# Reading a minibinder's interface with a TniQ family protein

The starting design is a 72-residue minibinder whose three helices rest against a TniQ family protein from Cyanophyceae. The target sequence shown may be a single domain of that protein.

Target sequence: MRLENGLESWLFPVEPMEGESLSHFLGRVRRRNHLTPNALGQLAGIGAIITRWERFHLNPFPTDKELKALGEVVGVDAERLREMLPPKGEGMMFEPIRLCGACYADSACHKIEWQFKSVWMCEKHRLKLLSKCPQCGKKFKIPALWEFGECDRCRLLFREMAKSSKIQQTSISLFSDSLS

Starting design: QTYIDMIKEAVAAAVGNLTALESLLKKLQYAQFEQAIQRSLQGGEEREETEEILRELEKQKQFVEREIAKHQ

Co-folded model of the target and the binder:
Amino acid sequence: MRLENGLESWLFPVEPMEGESLSHFLGRVRRRNHLTPNALGQLAGIGAIITRWERFHLNPFPTDKELKALGEVVGVDAERLREMLPPKGEGMMFEPIRLCGACYADSACHKIEWQFKSVWMCEKHRLKLLSKCPQCGKKFKIPALWEFGECDRCRLLFREMAKSSKIQQTSISLFSDSLS
Amino acid sequence: QTYIDMIKEAVAAAVGNLTALESLLKKLQYAQFEQAIQRSLQGGEEREETEEILRELEKQKQFVEREIAKHQ
């Protein structure tokens, strides 16, 4: 009975995940709809800024007009899109890209808070955020490109990376040998 | 799973449901417009892939239109 936006959405819809970064969300939208960042920006009428946002280059910060325009295309209201961006005044790092493997195992998305300068650890799991693959040392690509949730060099799954760290810490103990 | 496979699955799921077919028809028309914009920005293999997608979208749209006509 209640109408969403006038035309609902132009695209096949993707639901934002809790805490998901805009970069990760836009990557999912673009893959579901077979679009490049430039094509999405053209469709929204906001130019070539999608690529910058996917890289956390948020200066200048996305405006309400730009978020509303994007939201019309992707079917997500502007306030919800703003939740995928940092709070005003929050110091951000656009590199390295960081993740918590345990959080990724719980919910397969990149969290915006992992790029806050003030955040070192995943609070929920109390694990230091990884800035590179613990197996091979490759830095993570921008979250928009996280299609398979894996290191793009050695293919270690992100959801297994906390397990690998815990296993390394546990394997100092002799009891780890008896369990294998 | 390719974009084309997703489209075909969405069409198959809508068969027999007029409301779903009408909604999907609008999405397919939007998809055609969106892919045409993308094609205008591409060259080489990427453009050829987008052109193949456009041909498939037209086939799926025509199928959906025929299914809608059956409900009248």
């Amino acid at each position: 009975m209640r109408l969403e936006n006038g035309l609902e959405s132009w695209l096949f819809p993707v639901e934002p995940m809790e805490g998901e970064s805009l970069s990760h969300f836009l990557g999912r939208v673009r893959r579901r709809n077979h679009l490049t960042p430039n094509a999405l920006g053209q469709l929204a009428g906001i130019g070539a800024i999608i690529t910058r946002w996917e890289r956390f280059h948020l200066n200048p910060f996305p405006t309400d007009k730009e978020l509303k325009a994007l939201g019309e295309v992707v079917g997500v209201d502007a306030e919800r899109l703003r939740e995928m961006l940092p709070p005003k005044g929050e110091g951000m790092m656009f590199e390295p890209i960081r993740l918590c493997g345990a959080c990724y195992a719980d919910s397969a998305c990149h969290k915006i808070e992992w790029q806050f300068k003030s955040v070192w650890m995943c609070e929920k799991h109390r694990l230091k955020l990884l800035s590179k693959c613990p197996q091979c040392g490759k830095k993570f690509k921008i979250p928009a490109l996280w299609e398979f949730g894996e290191c793009d060099r050695c293919r270690l799954l992100f959801r297994e990376m906390a397990k690998s760290s815990k296993i390394q810490q546990t394997s100092i103990s002799l009891f780890s040998d008896s369990l294998s | 799973q390719t974009y084309i496979d997703m489209i075909k699955e969405a069409v198959a799921a809508a068969v027999g449901n007029l409301t779903a077919l009408e909604s999907l028809l609008k999405k397919l028309q939007y998809a055609q417009f969106e892919q045409a914009i993308q094609r205008s920005l591409q060259g080489g293999e990427e453009r050829e892939e987008t052109e193949e997608i456009l041909r498939e979208l037209e086939k799926q749209k025509q199928f959906v239109e025929r299914e809608i006509a059956k409900h009248q």

Helix 2 supplies most of the interface, running from the target's Ser9 to Phe12 segment, past its His34 loop, to the helix bearing Ala39, Gln42 and Leu43. Helix 1 gathers around the target's Phe12, and helix 3 touches its His34.

Every structure and binding outcome here comes from computation, and none from experiment. Each mutant is made from and compared with the baseline, meaning the best design so far.

## Helix 2 along the target surface

What happens when Q35A trims a helix 2 glutamine to a methyl group?

Prediction: This mutant is far less likely to bind, by the model. The binder's Gln35 hydrogen-bonds to the backbone of the target's Asn33 and His34, while the alanine mutant has no dependable placement on the target. Alanine may offer too little bulk or polarity beside this loop, though the result cannot show that those particular bonds are required. Gln35 stays.

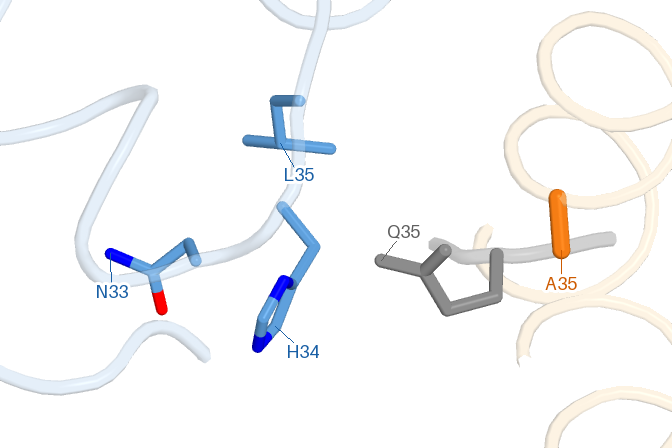
Q35A is shown with the old side chain in gray, the new one in orange and the target's Asn33, His34 and Leu35 in blue. Throughout, dashed lines are the polar contacts of just the one model drawn; the text follows the consensus of the predictions, so the two can differ.

How does I37V, which removes one carbon from a helix 2 side chain, affect the design?

Prediction: The mutant comes out ahead. Like the isoleucine before it, Val37 rests against the target's Gln42 and Leu43. A smaller branched, nonpolar group may fit there more comfortably, but the unchanged contacts do not explain the gain. I37V joins the baseline.

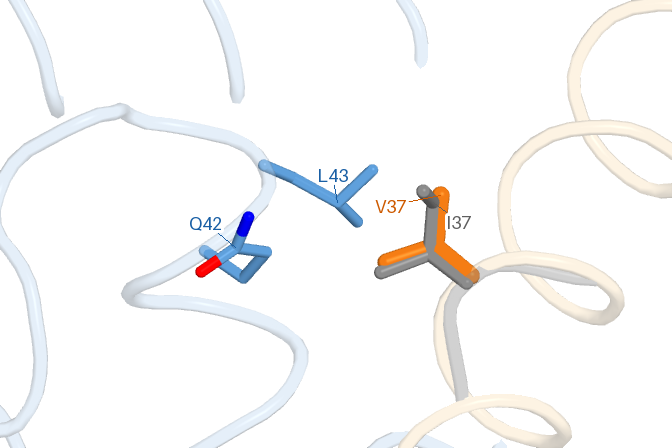
I37V appears beside the target's Gln42 and Leu43.

## Helix 3 and the target's His34

What does the same exchange do in helix 3, as I53V?

Prediction: Modelled affinity is about the same. Either side chain lies against the target's His34, which suggests that valine offers enough nonpolar surface for this contact. The baseline keeps Ile53.

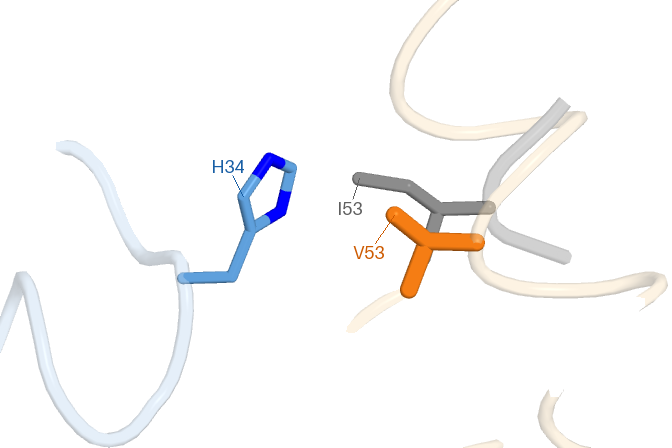
I53V is drawn next to the target's His34.

How does the design respond to a polar amide at this position, through I53Q?

Prediction: Computed binding is much weaker. Ile53 presents a hydrocarbon surface to the target's His34, and with glutamine the binder's position becomes uncertain. A flexible side chain with a water-seeking tip probably makes a poor replacement for that surface. The substitution is dropped.

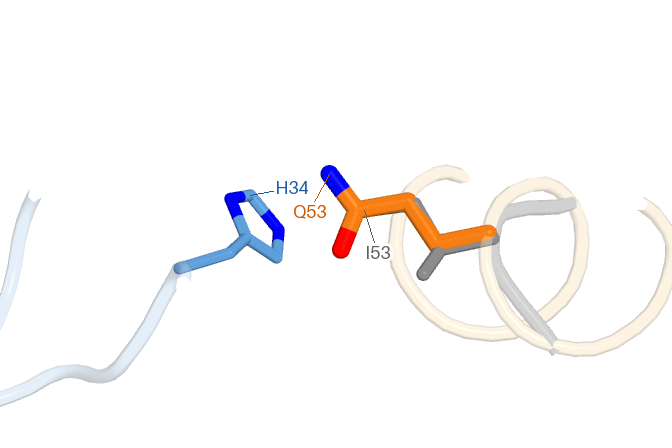
I53Q is laid onto the baseline's pose near the target's His34.

What about I53N, with its shorter amide?

Prediction: The mutant falls far behind the baseline. No reliable arrangement replaces the one in which Ile53 meets the target's His34. Asparagine is close to isoleucine in size, and the smaller valine is tolerated, so polarity or shape is a likelier cause than bulk. Ile53 remains.

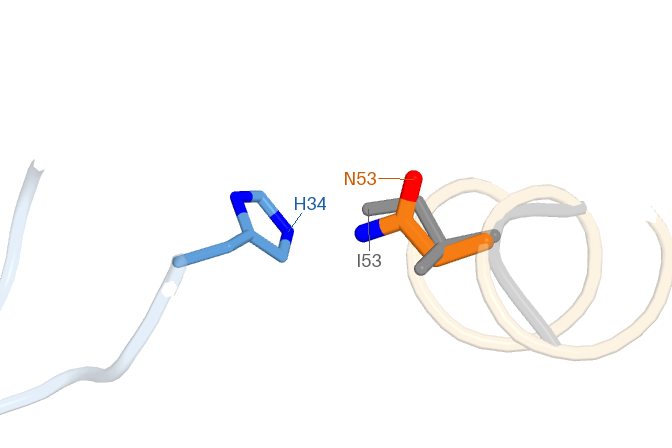
I53N is superimposed on the baseline's pose, with the target's His34 alongside.

## Around the target's Phe12 and His34

What follows when K27Y swaps a helix 2 lysine for an aromatic residue?

Prediction: Expected affinity is far lower. In the baseline, Lys27 hydrogen-bonds to the target's Ser9 side chain and the backbone of Ser9 and Leu11, and also leans on Phe12. The tyrosine mutant cannot be placed with confidence. A rigid ring may be unable to follow the path of the slender lysine, which is retained.

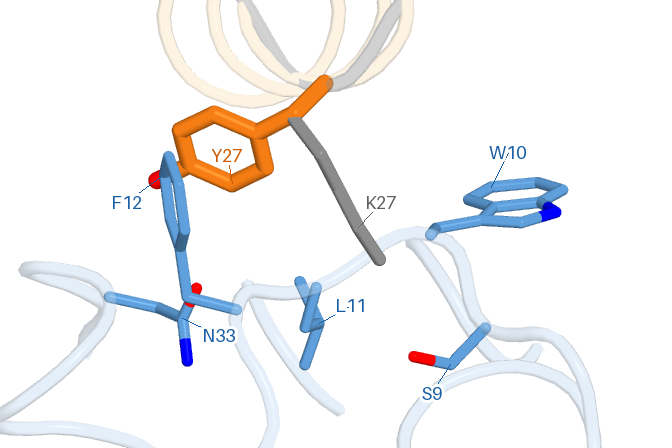
K27Y is laid onto the baseline's pose among the target's Ser9, Trp10, Leu11, Phe12 and Asn33.

How does a compact nonpolar residue fare there, in K27I?

Prediction: By the model, binding becomes much less likely. Isoleucine's side chain cannot reproduce the lysine's hydrogen bonds to the target's Ser9 and Leu11, and no clear binding mode emerges. Together with the tyrosine result, this suggests that the site favors lysine's reach, flexibility or charge. The baseline is unchanged.

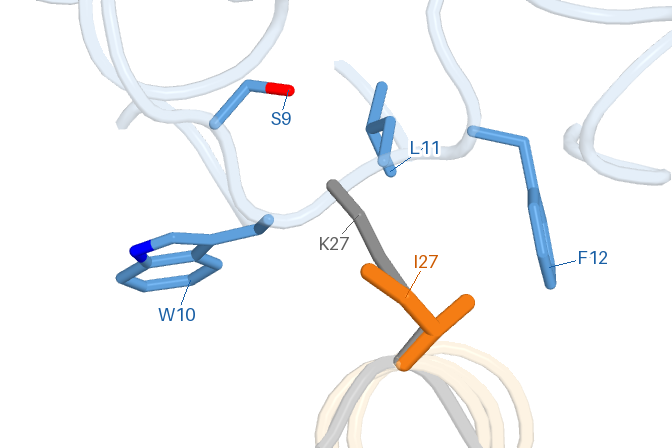
K27I is overlaid on the baseline's pose beside the target's Ser9, Trp10, Leu11 and Phe12.

What is the effect of Y3T, which exchanges one hydroxyl-bearing residue for another in helix 1?

Prediction: This mutant comes out far behind. The binder's Tyr3 spans the target's Phe12, Arg32, Asn33 and His34, whereas the threonine mutant has no well-defined seat. Threonine is probably too short to cover the patch that the broad ring reaches. Tyr3 is kept.

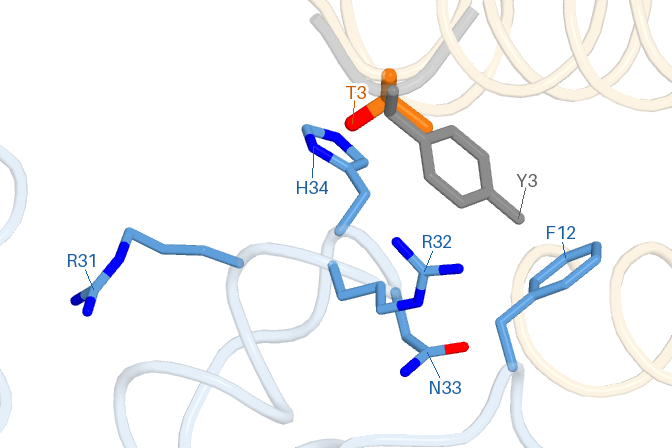
Y3T is laid onto the baseline's pose with the target's Phe12, Arg31, Arg32, Asn33 and His34.

Back in helix 3, what does a long, positively charged side chain do in I53K?

Prediction: Modelled binding is far weaker. The baseline sets Ile53 against the target's His34, but the lysine mutant's contacts are too uncertain to read. With the glutamine, asparagine and valine results, this points to a preference for a branched, nonpolar side chain. Ile53 stays.

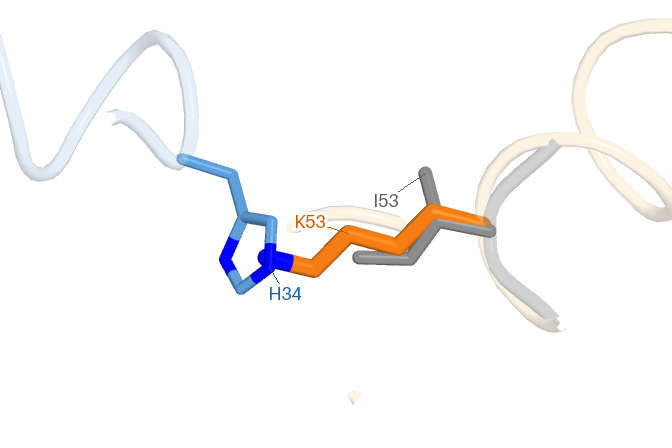
I53K is superimposed on the baseline's pose by the target's His34.

## Helix 2 and the target's Leu35 loop

What happens when Q38L replaces a helix 2 amide with a hydrocarbon side chain?

Prediction: Computed affinity is higher. The binder's Gln38 hydrogen-bonds to the backbone of the target's His34 and Thr36 and touches Leu35 and Ala39. Leu38 gives up those bonds and nestles against the same residues. A plausible reason is that leucine suits the nonpolar Leu35 and Ala39, while a buried amide must pay to shed its water.

Contacts shift elsewhere too. The binder's Lys27 and Tyr30 gain packing against the target's Ser9, and the binder's Glu34 reaches Trp10. Meanwhile Tyr3 leaves the target's Arg32, and Lys27 loses its contact with Phe12 and its hydrogen bond to the Leu11 backbone. Q38L is carried forward with I37V.

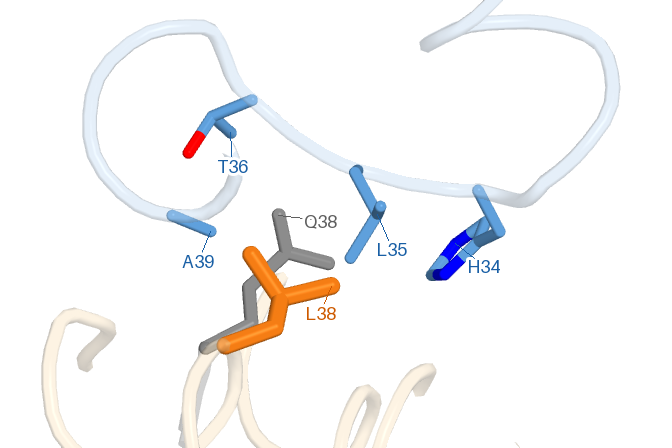
Q38L is shown with the target's His34, Leu35, Thr36 and Ala39.

How does Q35N fare, keeping the binder's amide but shortening its reach?

Prediction: The mutant is much less likely to bind, by the model. In this baseline, Gln35 hydrogen-bonds to the backbone of the target's Asn33 and His34, and both touches and hydrogen-bonds to the His34 side chain. With asparagine, no trustworthy complex emerges. Its amide may be poorly positioned, or its low helix propensity may unsettle helix 2. Gln35 remains.

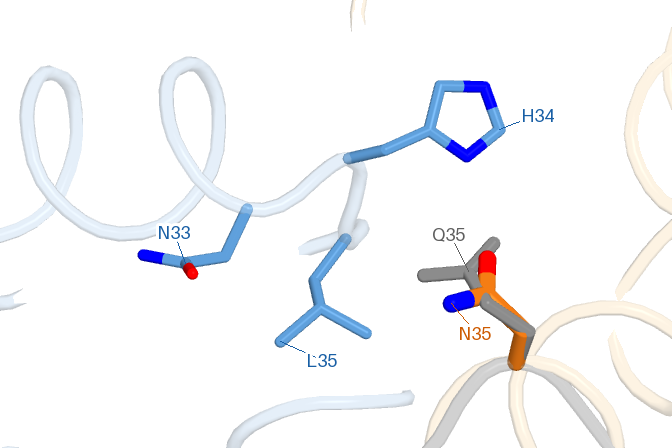
Q35N is laid onto the baseline's pose near the target's Asn33, His34 and Leu35.

What comes of E34Q, which removes a negative charge from helix 2 with little change in shape?

Prediction: Expected binding is stronger. The binder's Glu34 lies against the target's Trp10 and Leu43, and Gln34 keeps these neighbors while adding Leu35. The binder's Ala31 also gains contact with the target's Leu11. A neutral amide is probably easier than a carboxylate to bury among these nonpolar residues. E34Q enters the baseline.

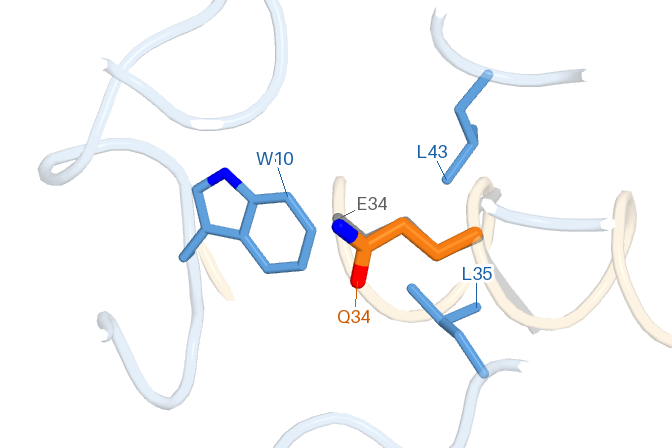
E34Q appears among the target's Trp10, Leu35 and Leu43.

## Helix 2 from Leu28 to Gln35

What does L28F do by putting an aromatic ring in place of a binder leucine?

Prediction: The mutant comes out roughly level with the baseline. Both residues touch the target's Leu11, and the larger ring finds no additional partner, which may be why it adds nothing evident. Leu28 is retained.

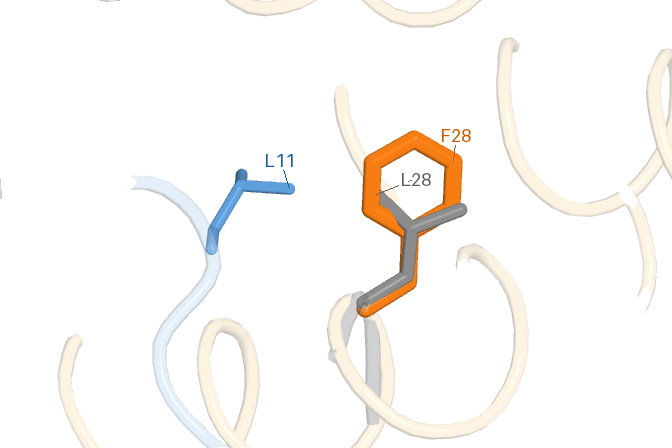
L28F is drawn beside the target's Leu11.

How does the design respond to Q35T, with its short, branched, hydroxyl-bearing side chain?

Prediction: Computed affinity is essentially unchanged. Thr35 lacks the glutamine's hydrogen bonds to the target's Asn33 and His34 and makes no consistent contact of its own. The binder's Leu38 also loses touch with the target's Leu35.

Those hydrogen bonds therefore seem dispensable in this baseline. The contacts do not explain why threonine is tolerated when alanine and asparagine are not, and those mutants come from earlier baselines, which clouds the comparison. Gln35 stays.

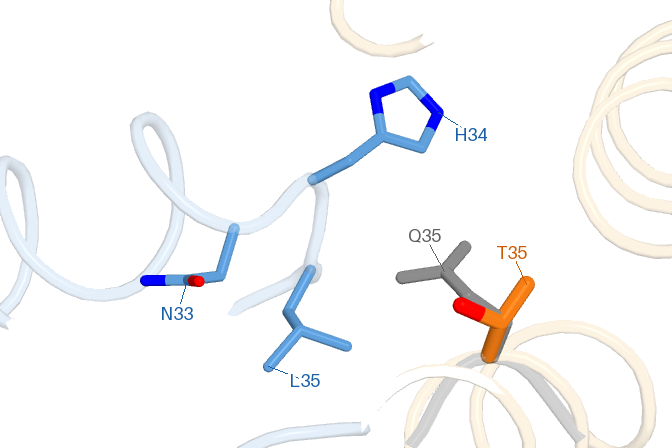
Q35T is shown near the target's Asn33, His34 and Leu35.

What changes when F33Y adds a hydroxyl to a helix 2 ring?

Prediction: By the model, the mutant is about as likely to bind as the baseline. The binder's Phe33 contacts the target's Met1 and Leu43, and Tyr33 extends this to Leu3. The added contact is near the target's chain end, which may be too mobile to reward it. Phe33 is kept.

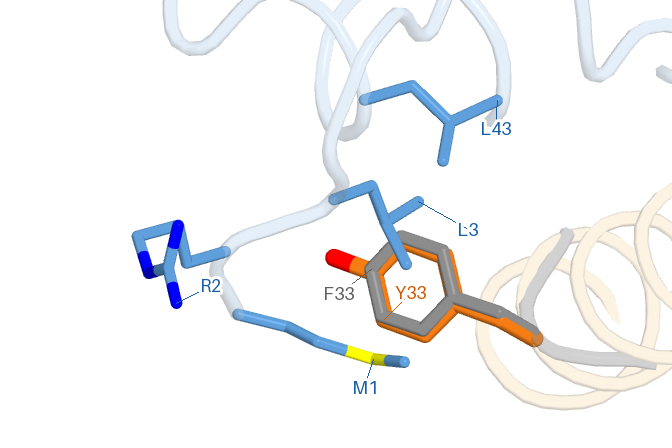
F33Y appears with the target's Met1, Arg2, Leu3 and Leu43.

How does Q34M fare, trading the binder's amide for a flexible thioether?

Prediction: Modelled binding holds about steady. Met34 meets the target's Trp10, Leu35 and Leu43 just as Gln34 does, while the binder's Ala31 loses contact with Leu11. The tie suggests that being uncharged matters more here than having an amide. The baseline keeps Gln34.

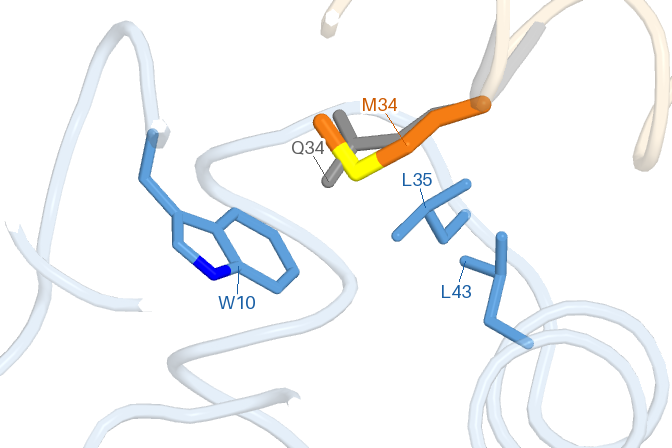
Q34M is drawn among the target's Trp10, Leu35 and Leu43.

## The whole interface

The best design overall carries E34Q, I37V and Q38L, all in helix 2. It comes out far ahead of the starting design in the prediction, and its interface is modelled with confidence.

Final design: QTYIDMIKEAVAAAVGNLTALESLLKKLQYAQFQQAVLRSLQGGEEREETEEILRELEKQKQFVEREIAKHQ

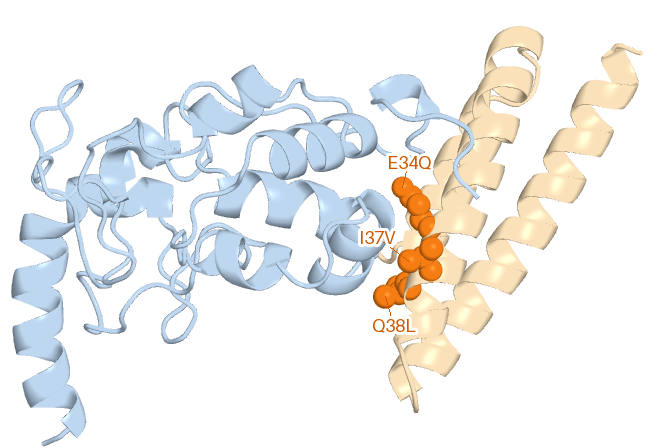
The final complex shows the target in pale blue and the binder in pale orange, with side chains that differ from the start as orange spheres.

## What this target wants from a binder

The predictions favor a helix 2 with an uncharged, largely nonpolar face toward the target's Trp10, Leu35, Ala39 and Leu43. On the binder, that means glutamine or methionine over glutamate at position 34, valine over isoleucine at 37, and leucine over glutamine at 38. Larger side chains, phenylalanine at 28 or tyrosine at 33, bring no clear benefit.

Around that face, they favor a large aromatic residue, Tyr3, across the target's Phe12 and His34, and the long, flexible Lys27 beside its Trp10 and Leu11. Lys27 makes only packing contacts in the final design, so its value may not rest on hydrogen bonds. Binder position 53 does best with isoleucine or valine against the target's His34, and position 35 accepts glutamine or, in the final background, threonine. The binder's Met6, Ile7, Tyr30, Ala31 and Leu41 also line the interface, but their preferences are untested.

The substitutions to avoid, each with much weaker predicted binding, are threonine at binder position 3, tyrosine or isoleucine at 27, alanine or asparagine at 35, and glutamine, asparagine or lysine at 53.